The target was nicotinamide-nucleotide amidohydrolase PncC.

Target sequence: MKQLIQLLIQRKLTIAVAESCTGGNLSALLTSESGSSAYFDRGFITYSNQAKIDMLGVKTETLKEFGAVSEQTAMEMVQGVIKKASTDIGVSITGIAGPKSDDTNKPVGMVCFGFYIDDKYFTAIENFSNQNRMQVVQSSVEFVTQILVAKLKKIGRLI

Starting minibinder sequence: DALDEAWADARAVILENGNRETRTTWYLRDLSEESVARYFPASSPVYAILVRAARDPRIGPTITFDNAGDGEATVTARIPDGVASERVRLR

In silico complex, binder last:
């Protein structure tokens, strides 16, 4: 997390996030240092399907067809973040922290991520197997941090 | 080139997460046949899918990397009417 914050400040980049299963934990760590207003714009805590629709413009059809925990939903969440916040970086997190899954085909610990960085969108799925609810949340935040640090180091090398 | 970027990022993510069930999906734009040929032989079913998308800008292909361990991944290329997968070495 400290390395990510240093890169955001150094590069003068802004970030906004959408959180579901992480419940604001990513936003809390991003704002843990003084001066966070320089890089952190906002967080959307879209815990319900209706919140994803209302706040981020996630399509009802997408939620119906793929569910709230899907790459498709994570993509629409992060697109909604960027549409609302116009930041350099966007992140979305939606997953099954447990202790039980509501979907027979989606295990506890399945987390989908949306990313916007360097004018490009991509998604990722991680399966945090054999982790409890708080571990899944922590692992999700750590994964986002690692991806963004890796991307920001690469972009810097290209310049 | 979108495929060069997706490949490099997948290497970084997957190689750093060696024993995790990691999947990344890239939405490719401005794909070229030349870039596809750098990563896939002409006999590859993934090559066939991606070249179709490179020849038709209306096709928005995706490429997914699933961590297979030991510096390898399963690569899946997808277009509206086609899908193909193969095992690749990222290292």

All structures were computer models, and all effects on binding were predicted from them rather than measured.

## Variant 1: Asp9Gln

Asp9Gln, in the binder's first helix, gave a predicted loss relative to the starting design. The mutation exchanged a negative charge for a neutral amide, but neither design could be placed reliably on the target, so contacts offered no explanation. The starting design remained the current lead.

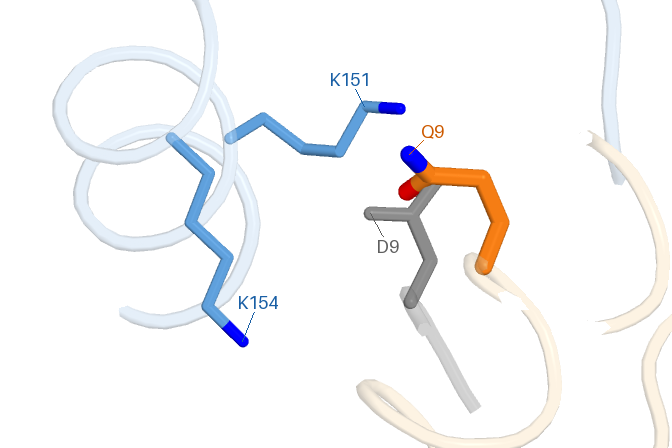
Asp9Gln, with the old side chain in gray, the new one in orange, and target Lys151 and Lys154 in blue. In every panel, a dashed line is a polar contact in that particular model; only those that persist from model to model count as bonds in the text.

## Variant 2: Thr22Val

With Thr22Val in its first strand, the binder was less likely to bind, by the model. Valine kept threonine's branched shape without its hydroxyl. The binding arrangement was still uncertain, leaving the loss unexplained, and Thr22 was retained.

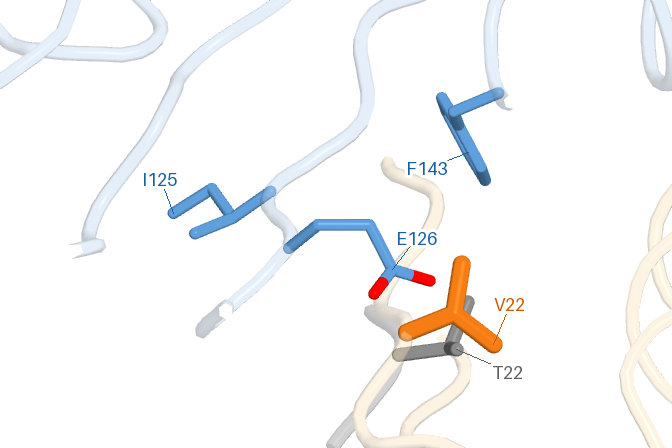
Thr22Val with target Ile125, Glu126 and Phe143.

## Variant 3: Asp9Leu/Trp26Tyr

Asp9Leu/Trp26Tyr, which changed the first helix and first strand together, produced a large predicted gain. The binder now took up a well-defined position, with its Leu9 against target Phe122 and its Tyr26 against target Lys120 and Phe122.

Leucine probably suited the nonpolar phenyl ring better than a charged aspartate, and tyrosine may have fitted more easily than tryptophan. Neither mutation was tested alone, so the credit belonged to the pair. This variant became the current lead.

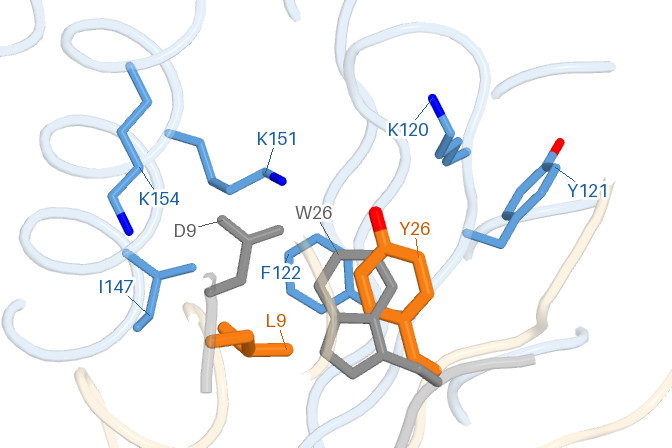
Asp9Leu/Trp26Tyr with target residues including Lys120, Phe122, Ile147 and Lys151.

## Variant 4: Leu9Phe

The helix mutation Leu9Phe led to a predicted loss against the current lead. Phenylalanine kept leucine's contact with target Phe122 and also reached target Ile147 and Lys151. Touching more residues did not help, perhaps because the rigid ring fitted the space less comfortably. Leu9 stayed.

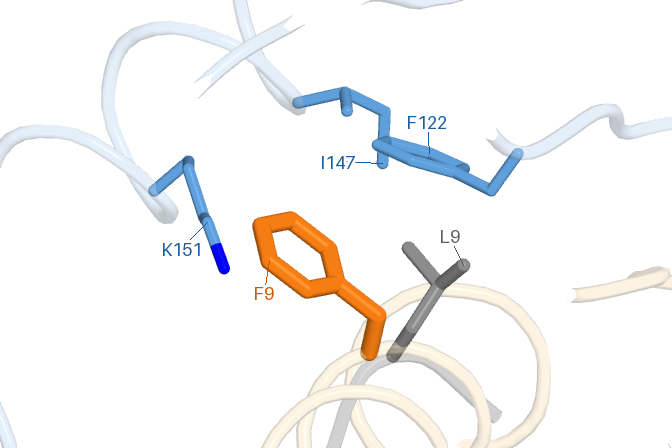
Leu9Phe with target Phe122, Ile147 and Lys151.

## Variant 5: Arg29Pro

Arg29Pro, in the loop after the first strand, lowered the modelled likelihood of binding and was discarded. Arginine had only grazed target Asp119, and proline made no lasting contact. Elsewhere, packing was lost between binder Glu5 and target Lys120, and between binder Arg20 and target Phe128. Proline's restricted backbone may have shifted how the whole binder sat.

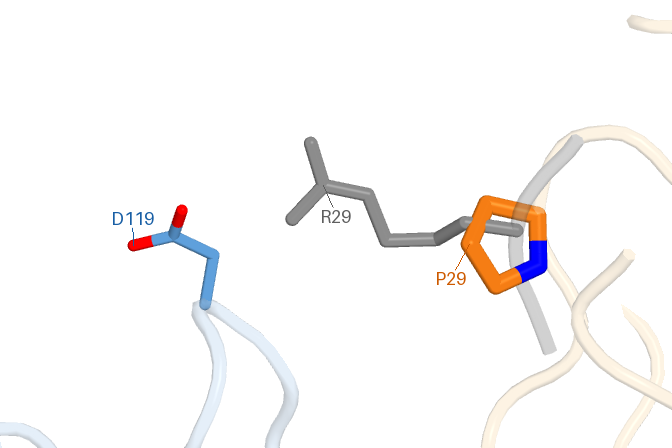
Arg29Pro with target Asp119.

## Variant 6: Tyr26Phe

Tyr26Phe removed a hydroxyl from the first strand, and the result was a predicted loss. The ring still rested on target Phe122 but no longer on target Lys120, and a new salt bridge from binder Arg20 to target Glu126 did not compensate. A polar tip seemed useful on a ring lying beside lysine. The current lead kept Tyr26.

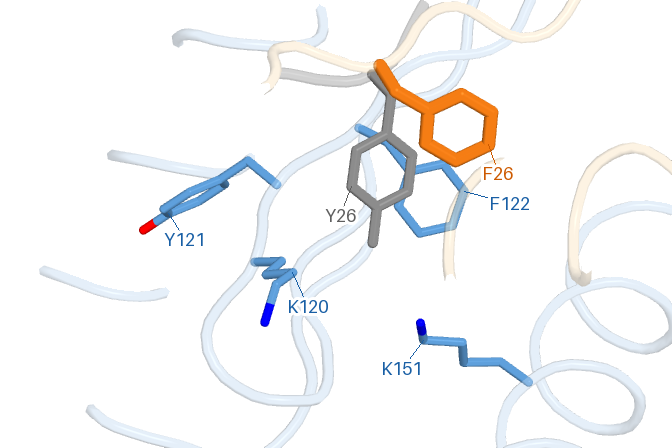
Tyr26Phe with target Lys120, Tyr121, Phe122 and Lys151.

## Variant 7: Arg20Pro

Arg20Pro, in the loop before the first strand, caused a large predicted loss. Arginine had lain against target Glu126 and Phe128, whereas the mutant had no dependable placement on the target. Proline both removed the long side chain and constrained the backbone, and either could have unsettled the neighboring strand. The mutation was dropped.

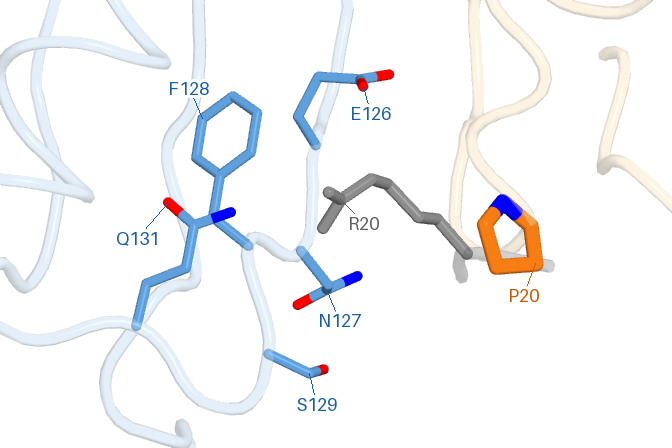
Arg20Pro with target residues including Glu126, Asn127 and Phe128.

## Variant 8: Thr25Ser

The strand mutation Thr25Ser made the design less likely to bind, by the model. Both residues formed a hydrogen bond to target Glu71 and a backbone hydrogen bond with target Thr123, so the contacts did not explain the difference. Threonine's greater preference for strands was one possible reason. Thr25 was kept.

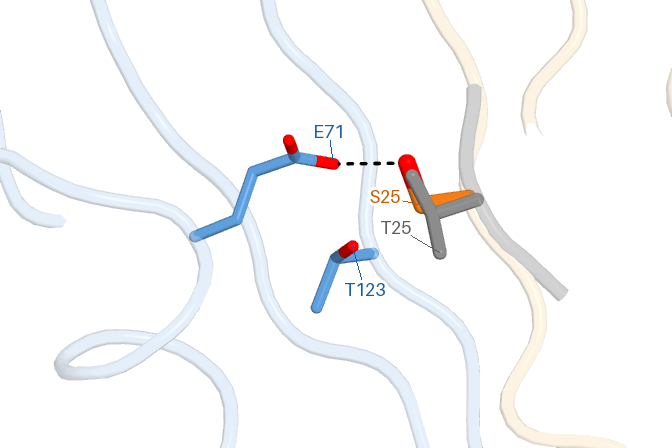
Thr25Ser with target Glu71 and Thr123.

## Variant 9: Thr24Ile

Thr24Ile, also in the first strand, brought a predicted gain and was carried forward. Threonine had brushed target Thr123 and Ala124, and isoleucine added only a light touch on target Phe122.

The clearer changes lay elsewhere: binder Leu9 packed against target Lys151, binder Asn17 hydrogen-bonded to target Gln146, and binder Arg20 formed a salt bridge with target Glu126. Isoleucine, branched like threonine but nonpolar, may have helped indirectly by adjusting how the helix and strand met the target.

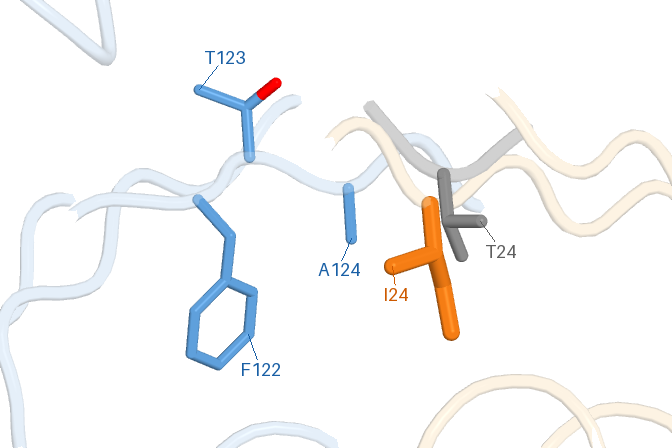
Thr24Ile with target Phe122, Thr123 and Ala124.

## Variant 10: Asp1Tyr/Ala8Met

For Asp1Tyr/Ala8Met, at the binder's amino terminus and in its first helix, the model predicted a large loss. Tyr1 reached target Lys120 and Phe122, where aspartate had made no stable contact. Met8 leaned on target Leu158, whereas alanine had just skimmed target Lys154.

Binder Thr22 also gained packing against target Phe143, but hydrogen bonds from binder Asn17 to target Glu126 and from binder Glu21 to target Asn127 disappeared. The added bulk may have pulled the binder out of alignment, though neither mutation could be blamed individually. Both were set aside.

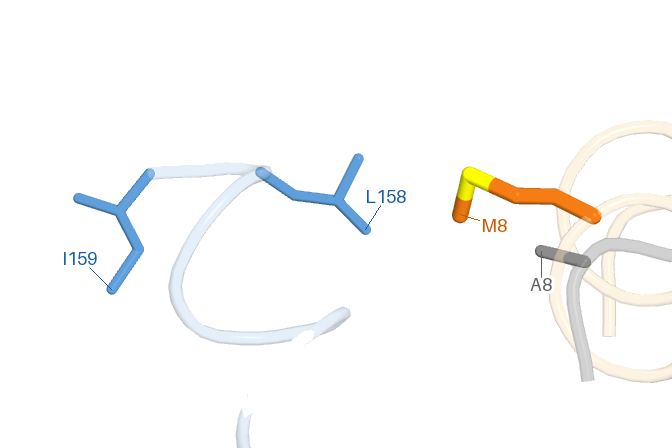
Ala8Met with target Leu158 and Ile159.

## Variant 11: Glu5Gln

Glu5Gln, in the first helix, left predicted binding essentially unchanged. Glutamate had packed against target Lys120 and formed salt bridges with target Lys120 and Lys151, but it also sat near the target's negatively charged Asp118. Glutamine instead hydrogen-bonded to Asp118 and Lys151. These bonds and the relief of repulsion plausibly offset the lost salt bridges. The current lead kept Glu5.

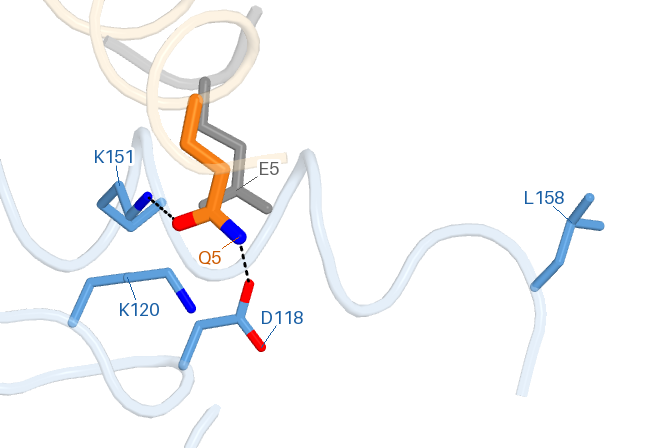
Glu5Gln with target Asp118, Lys120, Lys151 and Leu158.

## Variant 12: Thr25Tyr

Introducing Thr25Tyr into the first strand resulted in a large predicted loss. Threonine had hydrogen-bonded to target Glu71 and paired with the backbone of target Thr123; with tyrosine, the model could no longer position the binder with confidence. The ring was probably too large to let the two strands meet properly, and it was not adopted.

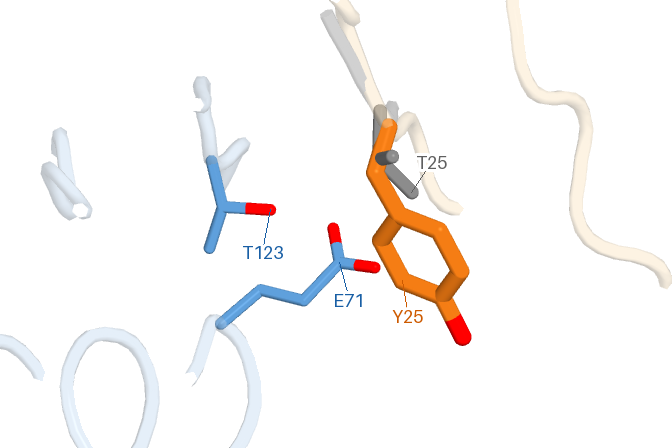
Thr25Tyr with target Glu71 and Thr123.

## Variant 13: Tyr27Pro

Tyr27Pro, toward the end of the first strand, made the binder more likely to bind, by the model. Tyrosine had contacted target Met75, whereas proline settled against target Phe122, and binder Tyr26 gained packing against target Lys120. Proline often disrupts strands, but here it may have held the backbone in a shape that suited the surface around Phe122. This variant became the current lead.

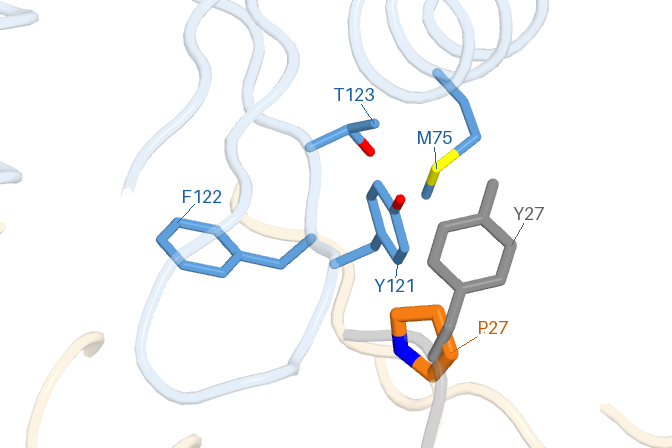
Tyr27Pro with target Met75, Tyr121, Phe122 and Thr123.

## Variant 14: Glu16Leu/Arg23Val

Glu16Leu/Arg23Val, in the first helix and first strand respectively, incurred a large predicted loss. Leu16 gave up glutamate's hydrogen bond to target Gln146 and found no steady partner. Val23 kept the backbone bond with target Ile125 but lacked arginine's packing on that residue and its salt bridge to target Glu71.

Target Lys151 also lost a salt bridge with binder Glu5 and a hydrogen bond with binder Tyr26. The missing polar interactions probably mattered, although the two mutations' effects could not be separated. Neither was kept.

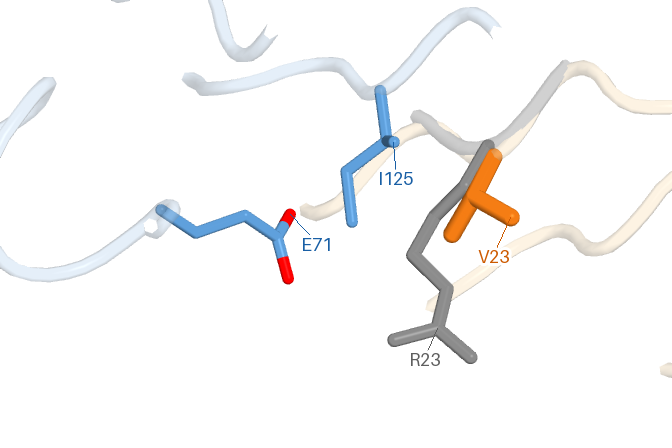
Arg23Val with target Glu71 and Ile125.

## Variant 15: Glu21Phe

With Glu21Phe, in the loop entering the first strand, the design was about as likely to bind as the current lead, by the model. Both residues packed against target Asn127 and paired with its backbone. Phenylalanine lost the side-chain hydrogen bond to Asn127 but added contact with target Ile125, apparently an even trade. Glu21 remained.

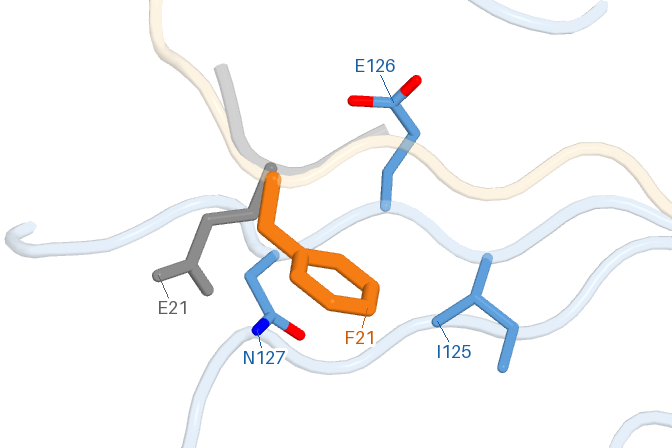
Glu21Phe with target Ile125, Glu126 and Asn127.

## Variant 16: Ile24Tyr/Tyr26Phe

The double strand mutation Ile24Tyr/Tyr26Phe gave a large predicted loss and was discarded. Tyr24 packed against target Ala124, Phe143 and Ile147, where isoleucine had made only glancing contacts. Phe26 kept target Phe122 but lost tyrosine's packing on target Lys120 and its hydrogen bond to target Lys151.

Binder Glu5 and Pro27 also stopped packing against target Lys120 and Phe122, respectively. Tyr26Phe alone had been unfavorable in an earlier lead; crowding by Tyr24 may have added to the cost, but that mutation was not isolated.

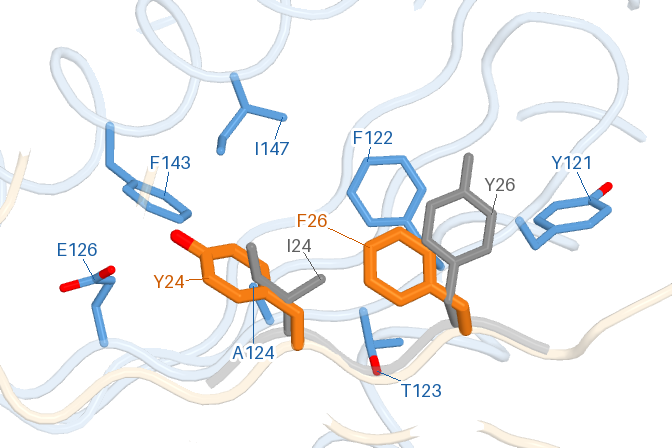
Ile24Tyr/Tyr26Phe with target residues including Phe122, Ala124, Phe143 and Ile147.

## Variant 17: Glu5Trp

Glu5Trp, in the first helix, left the design far less likely to bind, by the model. Tryptophan lay against target Asp118, Lys120 and Lys151 but could not reproduce glutamate's salt bridges, and binder Pro27 lost its packing on target Phe122. Since glutamine had been tolerated, the likely problem was bulk without polar bonds in a charged patch. Glu5 was retained.

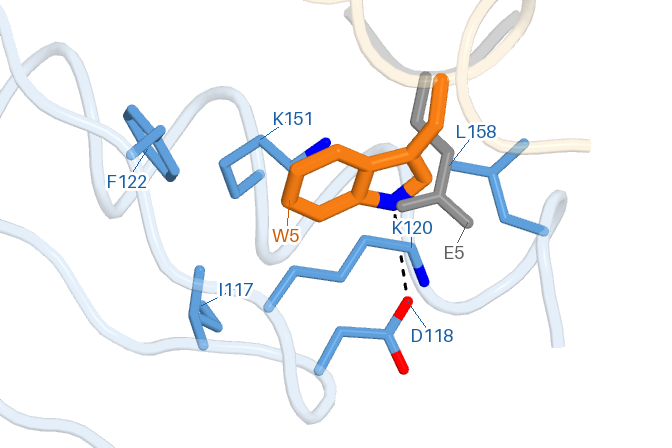
Glu5Trp with target residues including Asp118, Lys120, Phe122 and Lys151.

## Variant 18: Leu9Val

Leu9Val shortened a helix side chain, and a large predicted loss followed. Leucine had touched both Phe122 and Lys151 on the target, but valine reached only Lys151. Binder Tyr26 also lost its packing on target Lys120 and its hydrogen bond to Lys151. Together with Leu9Phe, this suggested a site that favored leucine's particular reach and shape, although valine's lower helix preference may have contributed. The current lead was unchanged.

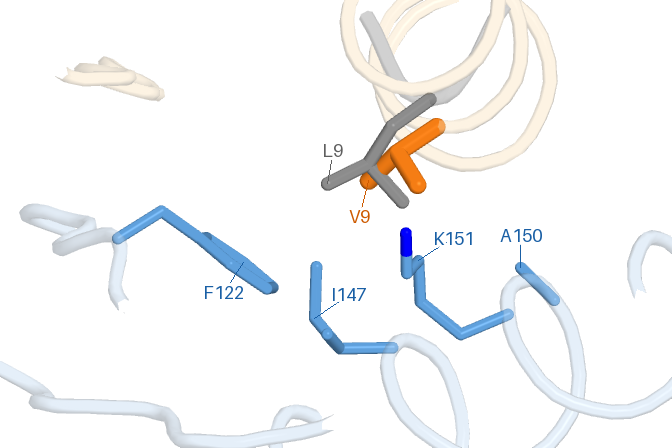
Leu9Val with target Phe122, Ile147, Ala150 and Lys151.

## The best design and what PncC favored

The best design overall was variant 13, which carried Asp9Leu/Thr24Ile/Trp26Tyr/Tyr27Pro. It showed a large predicted gain over the start and a confidently modelled interface.

Final sequence: DALDEAWALARAVILENGNRETRITYPLRDLSEESVARYFPASSPVYAILVRAARDPRIGPTITFDNAGDGEATVTARIPDGVASERVRLR

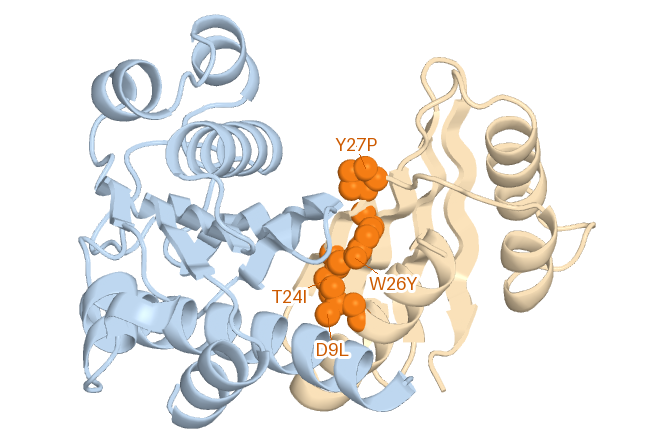
The whole final complex, with the target in pale blue, the binder in pale orange, and side chains that differ from the start as orange spheres.

The predictions favored a binder whose first strand and preceding loop paired with the target's backbone, joining binder positions 21, 23 and 25 to target Asn127, Ile125 and Thr123. Position 21 accepted glutamate or phenylalanine, while position 25 preferred threonine to serine or tyrosine. In the best design, binder Arg23 and Thr25 engaged target Glu71, binder Arg20 and Thr22 engaged target Glu126, and binder Glu16 and Asn17 hydrogen-bonded to target Gln146.

Around target Phe122, the model favored binder leucine at position 9, tyrosine with its hydroxyl at 26 and proline at 27, with isoleucine nearby at 24. Binder Val13 extended the nonpolar contact to target Phe143 and Ile147. The target's charged patch of Asp118, Lys120 and Lys151 was best met by a polar side chain, glutamate or glutamine, at binder position 5.

The predictions argued against proline at binder loop positions 20 and 29, large rings at 5 and 25, and either valine or phenylalanine at 9. They also disfavored the paired hydrophobic replacements at 1 and 8 and at 16 and 23. Overall, they favored closely fitting side chains that preserved the strand pairing and its surrounding polar bonds over larger ones that simply touched more of the target.